# Tuning a minibinder against a cyanobacterial HTH-domain regulator

A phenylalanine at the end of a target helix offers a broad, greasy ring in a site otherwise full of charged side chains. It belongs to a transcription regulator with a helix-turn-helix (HTH) domain from Cyanobacteriota, and the binder is a 69-residue helical miniprotein.

Target sequence: MTLTIDKILYSNLLAKITPQVIETEEEYDRILAIVEGLTFSKTLTPEERVLLKLLVQLIETYESEHYPIDEPKFDLILPEFS

Starting binder: SMRKMMLKKQAQMLLKQIAENSQSPETRGFNAIARKRYRVASAKGDYAAAVKDFKELLKLQKEKLAALQ

Every structure and every effect on binding described here comes from a prediction model, and none has been measured.

That phenylalanine is the target's F40. At the start, the binder surrounds it with F30 and I33 from helix 2 and L57 and L60 from helix 3, while charged residues along helix 2 form salt bridges. Each step mutates the parent, meaning the best design so far, and is compared with it. Mutations always refer to the binder.

## Step 1: L15Y+E26D

This pair ranks about level with the parent. On helix 1, L15 has no steady partner, whereas tyrosine reaches target F74. On helix 2, the shorter D26 keeps the salt bridge to target R49 and also packs against it. The pose shifts and binder R35 picks up target E60, but the added contacts bring no net gain, and neither mutation is kept.

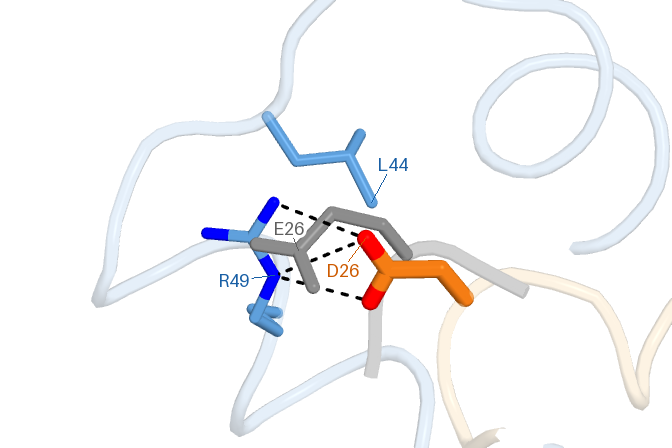
E26D beside target L44 and R49, with the old side chain in gray, the new one in orange and target residues in blue. Here and below, any dashes link polar atoms that lie close in one sampled model; some don't hold up in repeat predictions, and the text doesn't count them.

## Step 2: R37Y+S42I

Predicted affinity decreases. R37 on helix 2 forms a salt bridge with target E36, and tyrosine replaces it with a neutral hydrogen bond. Position 42 makes no steady target contact as either residue. Losing the charge pair is the likelier cause, though the mutations are not tested separately. A new contact between binder R39 and target Y28 does not rescue the variant.

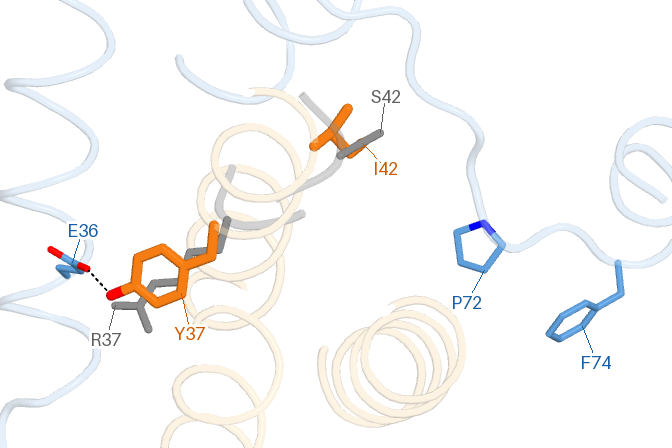
R37Y+S42I with target E36, P72 and F74.

## Step 3: Q12L+G29F

The variant underperforms in silico. Q12 on helix 1 only grazes target P72, and leucine loses even that. G29 on helix 2 lies close to target V35, T39 and V56; phenylalanine there packs against L32, V35, E36, T39 and F40. However, the pose shifts and binder I33 loses its hold on target E36, T39 and F40. The ring seems to make its contacts at the expense of existing packing.

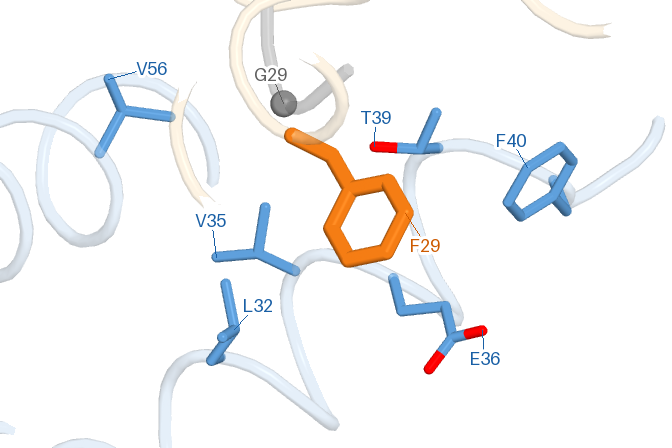
G29F among target L32, V35, E36, T39, F40 and V56.

## Step 4: L58I+K64V

The ranking is essentially unchanged, so the parent stays. Both positions are on helix 3, and 58 has no steady target contact before or after. K64 hydrogen-bonds to the backbone of target T39 and S41, while valine just brushes T39. Those hydrogen bonds appear dispensable, at least in this combination.

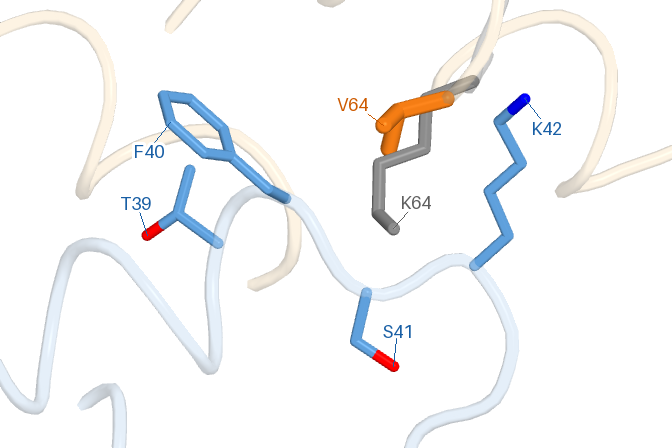
K64V near target T39, F40, S41 and K42.

## Step 5: M13Q+N31D

This design ranks better and becomes the parent. Neither position 13 on helix 1 nor position 31 on helix 2 touches the target steadily, before or after. The pose shifts, with binder E26 now packing against target R49 and binder R35 forming a salt bridge with target E60. The benefit is presumably indirect, and similar contacts bring no gain in step 1, so they are not a full explanation.

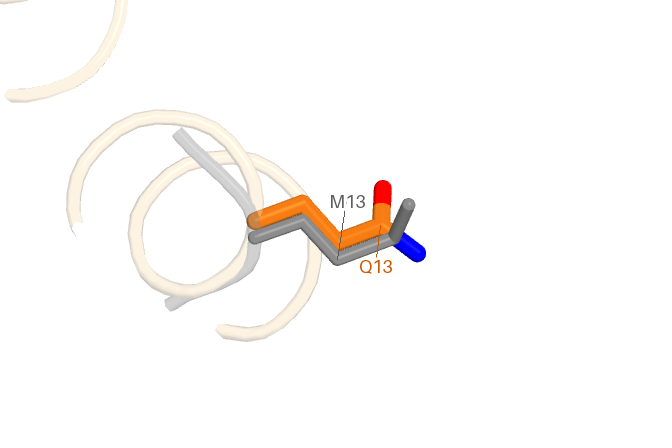
M13Q, with no target residue close enough to be drawn.

## Step 6: G29L

Predicted affinity decreases sharply. The model can no longer place the binder with confidence, so there are no new contacts to read. Glycine has no side chain, which probably lets helix 2 sit close to target V35, T39 and V56. Together with step 3, this suggests too little room for bulk, although it does not explain why leucine fares worse than phenylalanine.

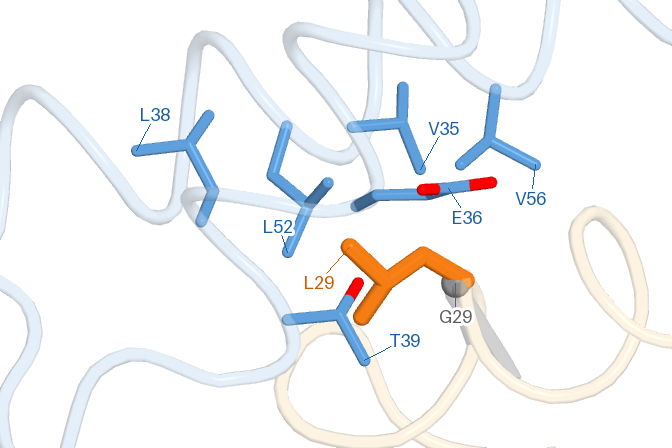
G29L laid onto the parent's pose, with target V35, E36, L38, T39, L52 and V56.

## Step 7: K36S+L57Y

The double mutant ranks worse. K36 on helix 2 packs against target L32 and forms salt bridges with E25 and D29; serine retains only the packing. On helix 3, Y57 still meets target F40 as leucine does, but the pose shifts and binder I33 loses that ring. Either the missing charge or the disturbed hydrophobic cluster could be responsible.

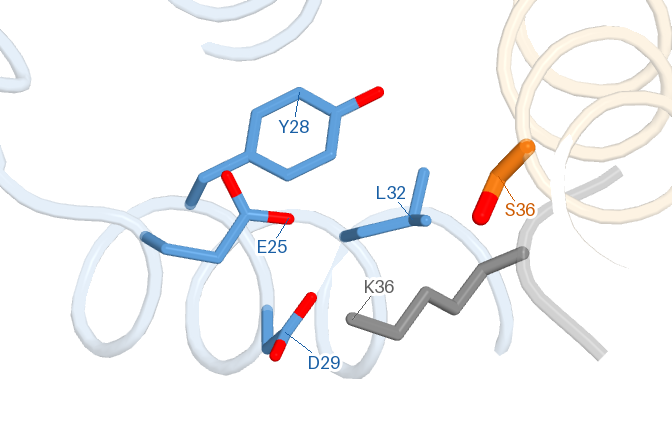
K36S with target E25, Y28, D29 and L32.

## Step 8: K36R+R39L

This combination underperforms the parent in silico. R36 preserves lysine's contacts and adds packing against target Y28. One turn along the helix, the parent's R39 hydrogen-bonds to target Y28, pairs with E63 and lies against Y67. Leucine keeps only the Y67 contact. The loss of arginine's polar head at 39 is the more plausible cause, though K36R is never tested alone.

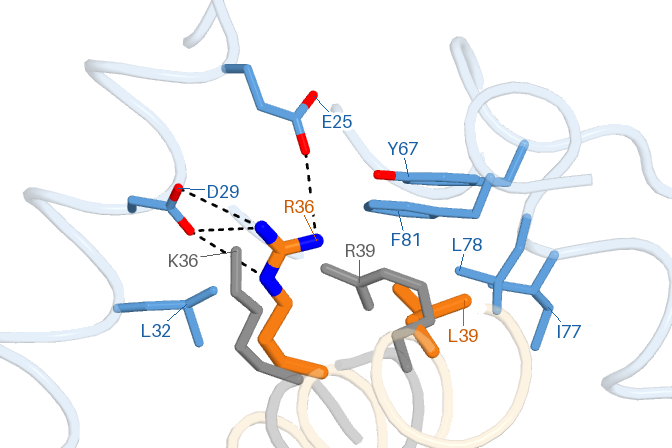
K36R+R39L with target E25, D29, L32, Y67, I77, L78 and F81.

## Step 9: K64Y

The result ranks far worse. Lysine's hydrogen bonds to the backbone of target T39 and S41 disappear, and tyrosine finds no steady partner. Valine also gives up those bonds in step 4, with little effect, so their loss is an unlikely explanation by itself. A large, rigid ring may simply fit poorly at this end of helix 3.

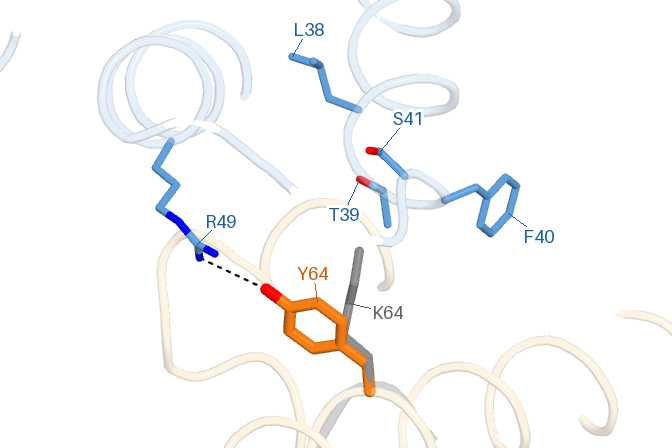
K64Y near target L38, T39, F40, S41 and R49.

## Step 10: E26Q+R39A

Here predicted affinity decreases by a large margin, and no reliable pose emerges. Glutamine removes the charge that pairs E26 with target R49, while alanine removes the reach of R39 toward target Y28, E63 and Y67. These residues lie toward opposite ends of helix 2, so the pair may release two anchors at once. Their individual shares are unknown.

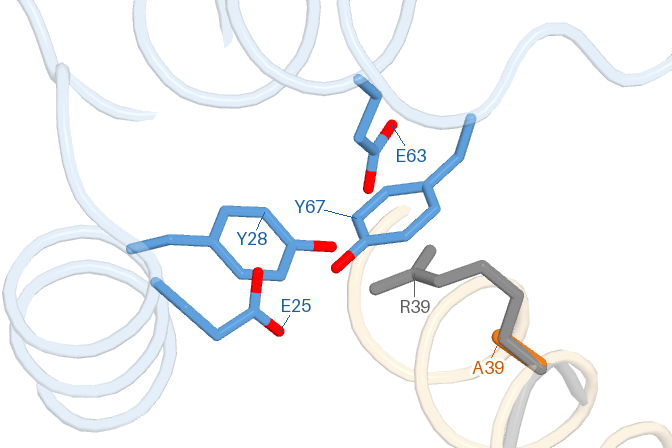
R39A laid onto the parent's pose, with target E25, Y28, E63 and Y67.

## Step 11: I33M

This single mutation ranks worse. Methionine packs against the same target residues as isoleucine, E36, T39 and F40, so the contacts alone do not explain it. Perhaps the compact, branched isoleucine fills the space more snugly than a longer, flexible chain.

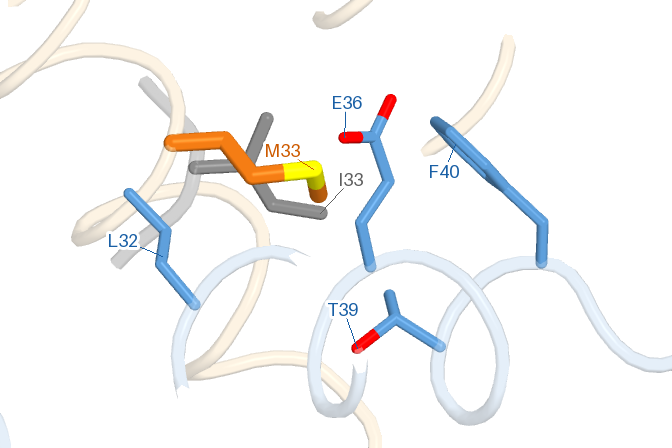
I33M against target L32, E36, T39 and F40.

## Step 12: S22A

Predicted affinity increases, and S22A is carried forward. Position 22 lies in the loop before helix 2 and has no steady target contact as either residue. The pose shifts so that binder P25 packs against target L52 and K53. Meanwhile, binder R35 loses its bridge to target E60, and binder K64 loses its hydrogen bond to target T39. Alanine may alter the loop in a way that seats the start of helix 2 better.

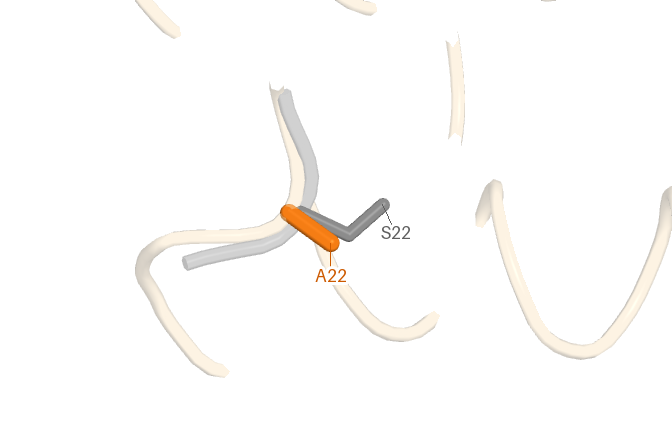
S22A with the old binder laid onto the new pose and no target residue close enough to be drawn.

## Step 13: F30W

Tryptophan underperforms in silico. Like phenylalanine, it packs against target T39 and F40, but the pose shifts. Binder P25 loses target L52, binder R28 loses its packing on target V56, and binder E26 trades its salt bridge with target R49 for one with K53. The larger ring seems to unsettle the start of helix 2.

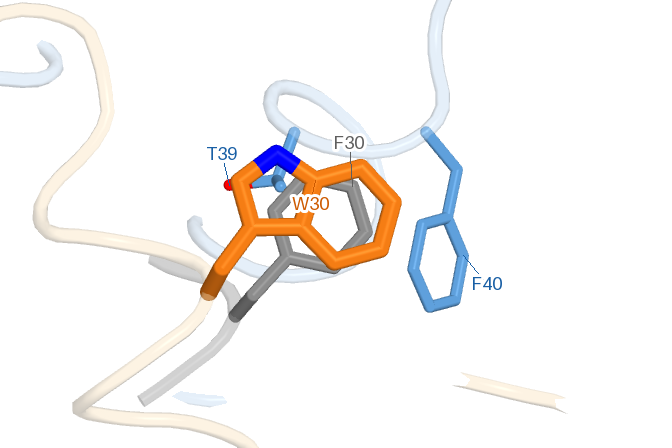
F30W against target T39 and F40.

## Step 14: S24G

Predicted affinity holds about steady. This loop residue just before helix 2 makes no lasting target contact as serine or glycine. Its hydroxyl appears to matter little, and the parent is retained.

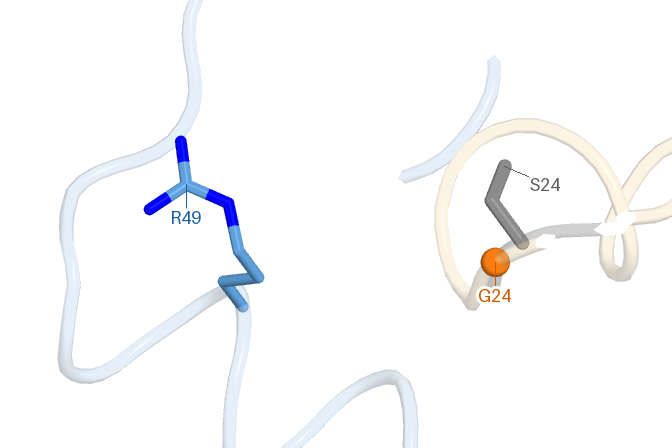
S24G near target R49.

## Step 15: A43K

The variant ranks about the same as the parent and is not kept. Position 43, late in helix 2, engages no target residue steadily either way. The target has many acidic residues, but this added positive charge finds no partner among them.

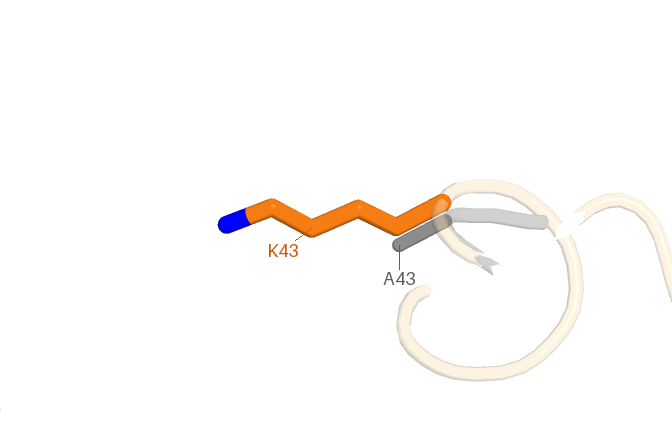
A43K, with no target residue close enough to be drawn.

## Step 16: Q13M

Restoring the original methionine leaves the ranking about where it is, so Q13 stays. M13 now packs against target F74, which glutamine does not, yet as in step 1 this contact brings no evident benefit. The result hints that N31D matters more in step 5, although the parent has since gained S22A.

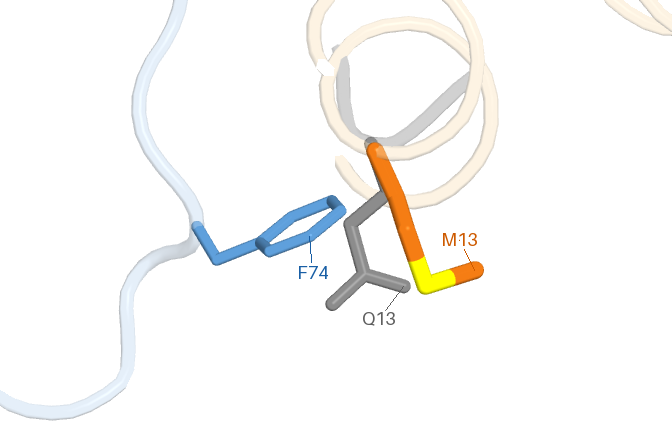
Q13M beside target F74.

## Step 17: S24G+A43K

Together these mutations perform on a par with the parent in silico. The pose shifts, but neither the loop position nor the helix position gains a steady target contact. Two individually neutral changes remain neutral when combined, and neither is adopted.

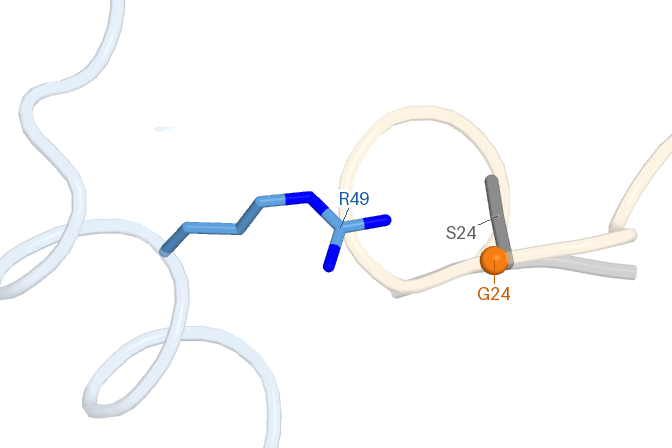
S24G near target R49, in the double mutant.

## Step 18: F30D

Predicted affinity decreases. Aspartate hardly reaches target T39 and F40, where phenylalanine packs, and binder I33 also loses F40. Binder K64 switches its backbone hydrogen bond from target S41 to T39. A short, charged side chain is a poor match for an aromatic surface, and with step 13 this suggests that position 30 needs both hydrophobicity and a suitable size.

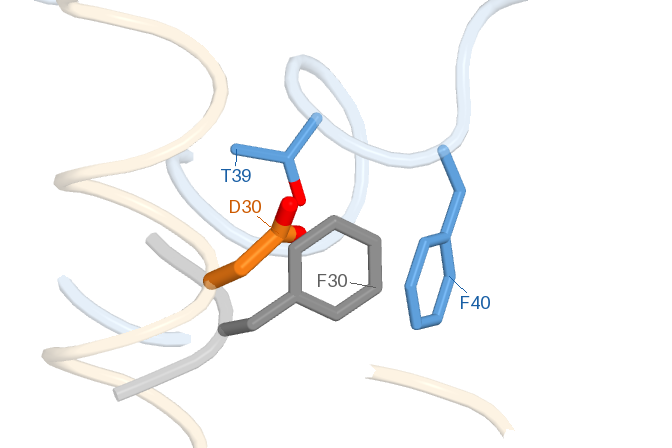
F30D beside target T39 and F40.

## Step 19: P25Y

The tyrosine variant ranks worse. P25 rests on target L52 and K53 at the start of helix 2. Tyrosine keeps K53, adds V56 and Q57, and hydrogen-bonds to Q57, but gives up L52. The new contacts may not compensate for that packing or for proline's rigid backbone, which suits the first turn of a helix.

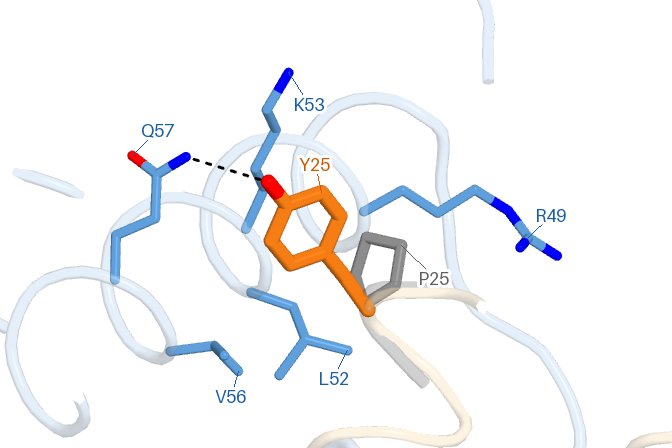
P25Y with target R49, L52, K53, V56 and Q57.

## The final design

The best design is the one from step 12, carrying M13Q+N31D+S22A. It ranks better than the start and has a confidently predicted interface, although none of its mutated residues steadily contacts the target.

Final binder: SMRKMMLKKQAQQLLKQIAENAQSPETRGFDAIARKRYRVASAKGDYAAAVKDFKELLKLQKEKLAALQ

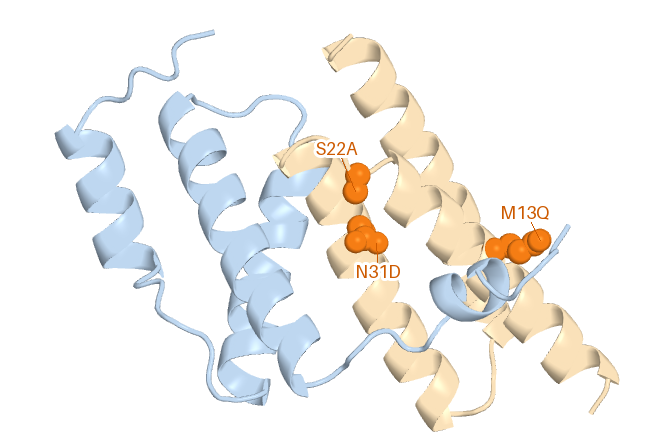
The final complex, with the target in pale blue, the binder in pale orange and side chains that differ from the start as orange spheres.

## What this target wants

The predictions favor a closely fitted hydrophobic cluster around target T39 and F40, built from binder F30 and I33, with L57 and L60 also meeting F40. They favor glycine at binder position 29, where the helices come close, and proline at 25, against target L52 and K53.

Around that core, the favored designs match the target's charges. An acid at binder position 26 faces target R49. Binder R28 pairs with target E60, K36 with E25 and D29, and R37 with E36, while R39 engages Y28, E63 and Y67. Support for these pairs comes from double mutants or, for R28, from the modelled structure alone.

The predictions argue against bulk at 29, tyrosine at 25 or 64, methionine at 33, tryptophan or aspartate at 30, and stripping the paired charges from helix 2. Extra contacts are not enough to raise predicted affinity here. The gains come from small changes outside the contact surface, which appear to adjust how the existing interface sits.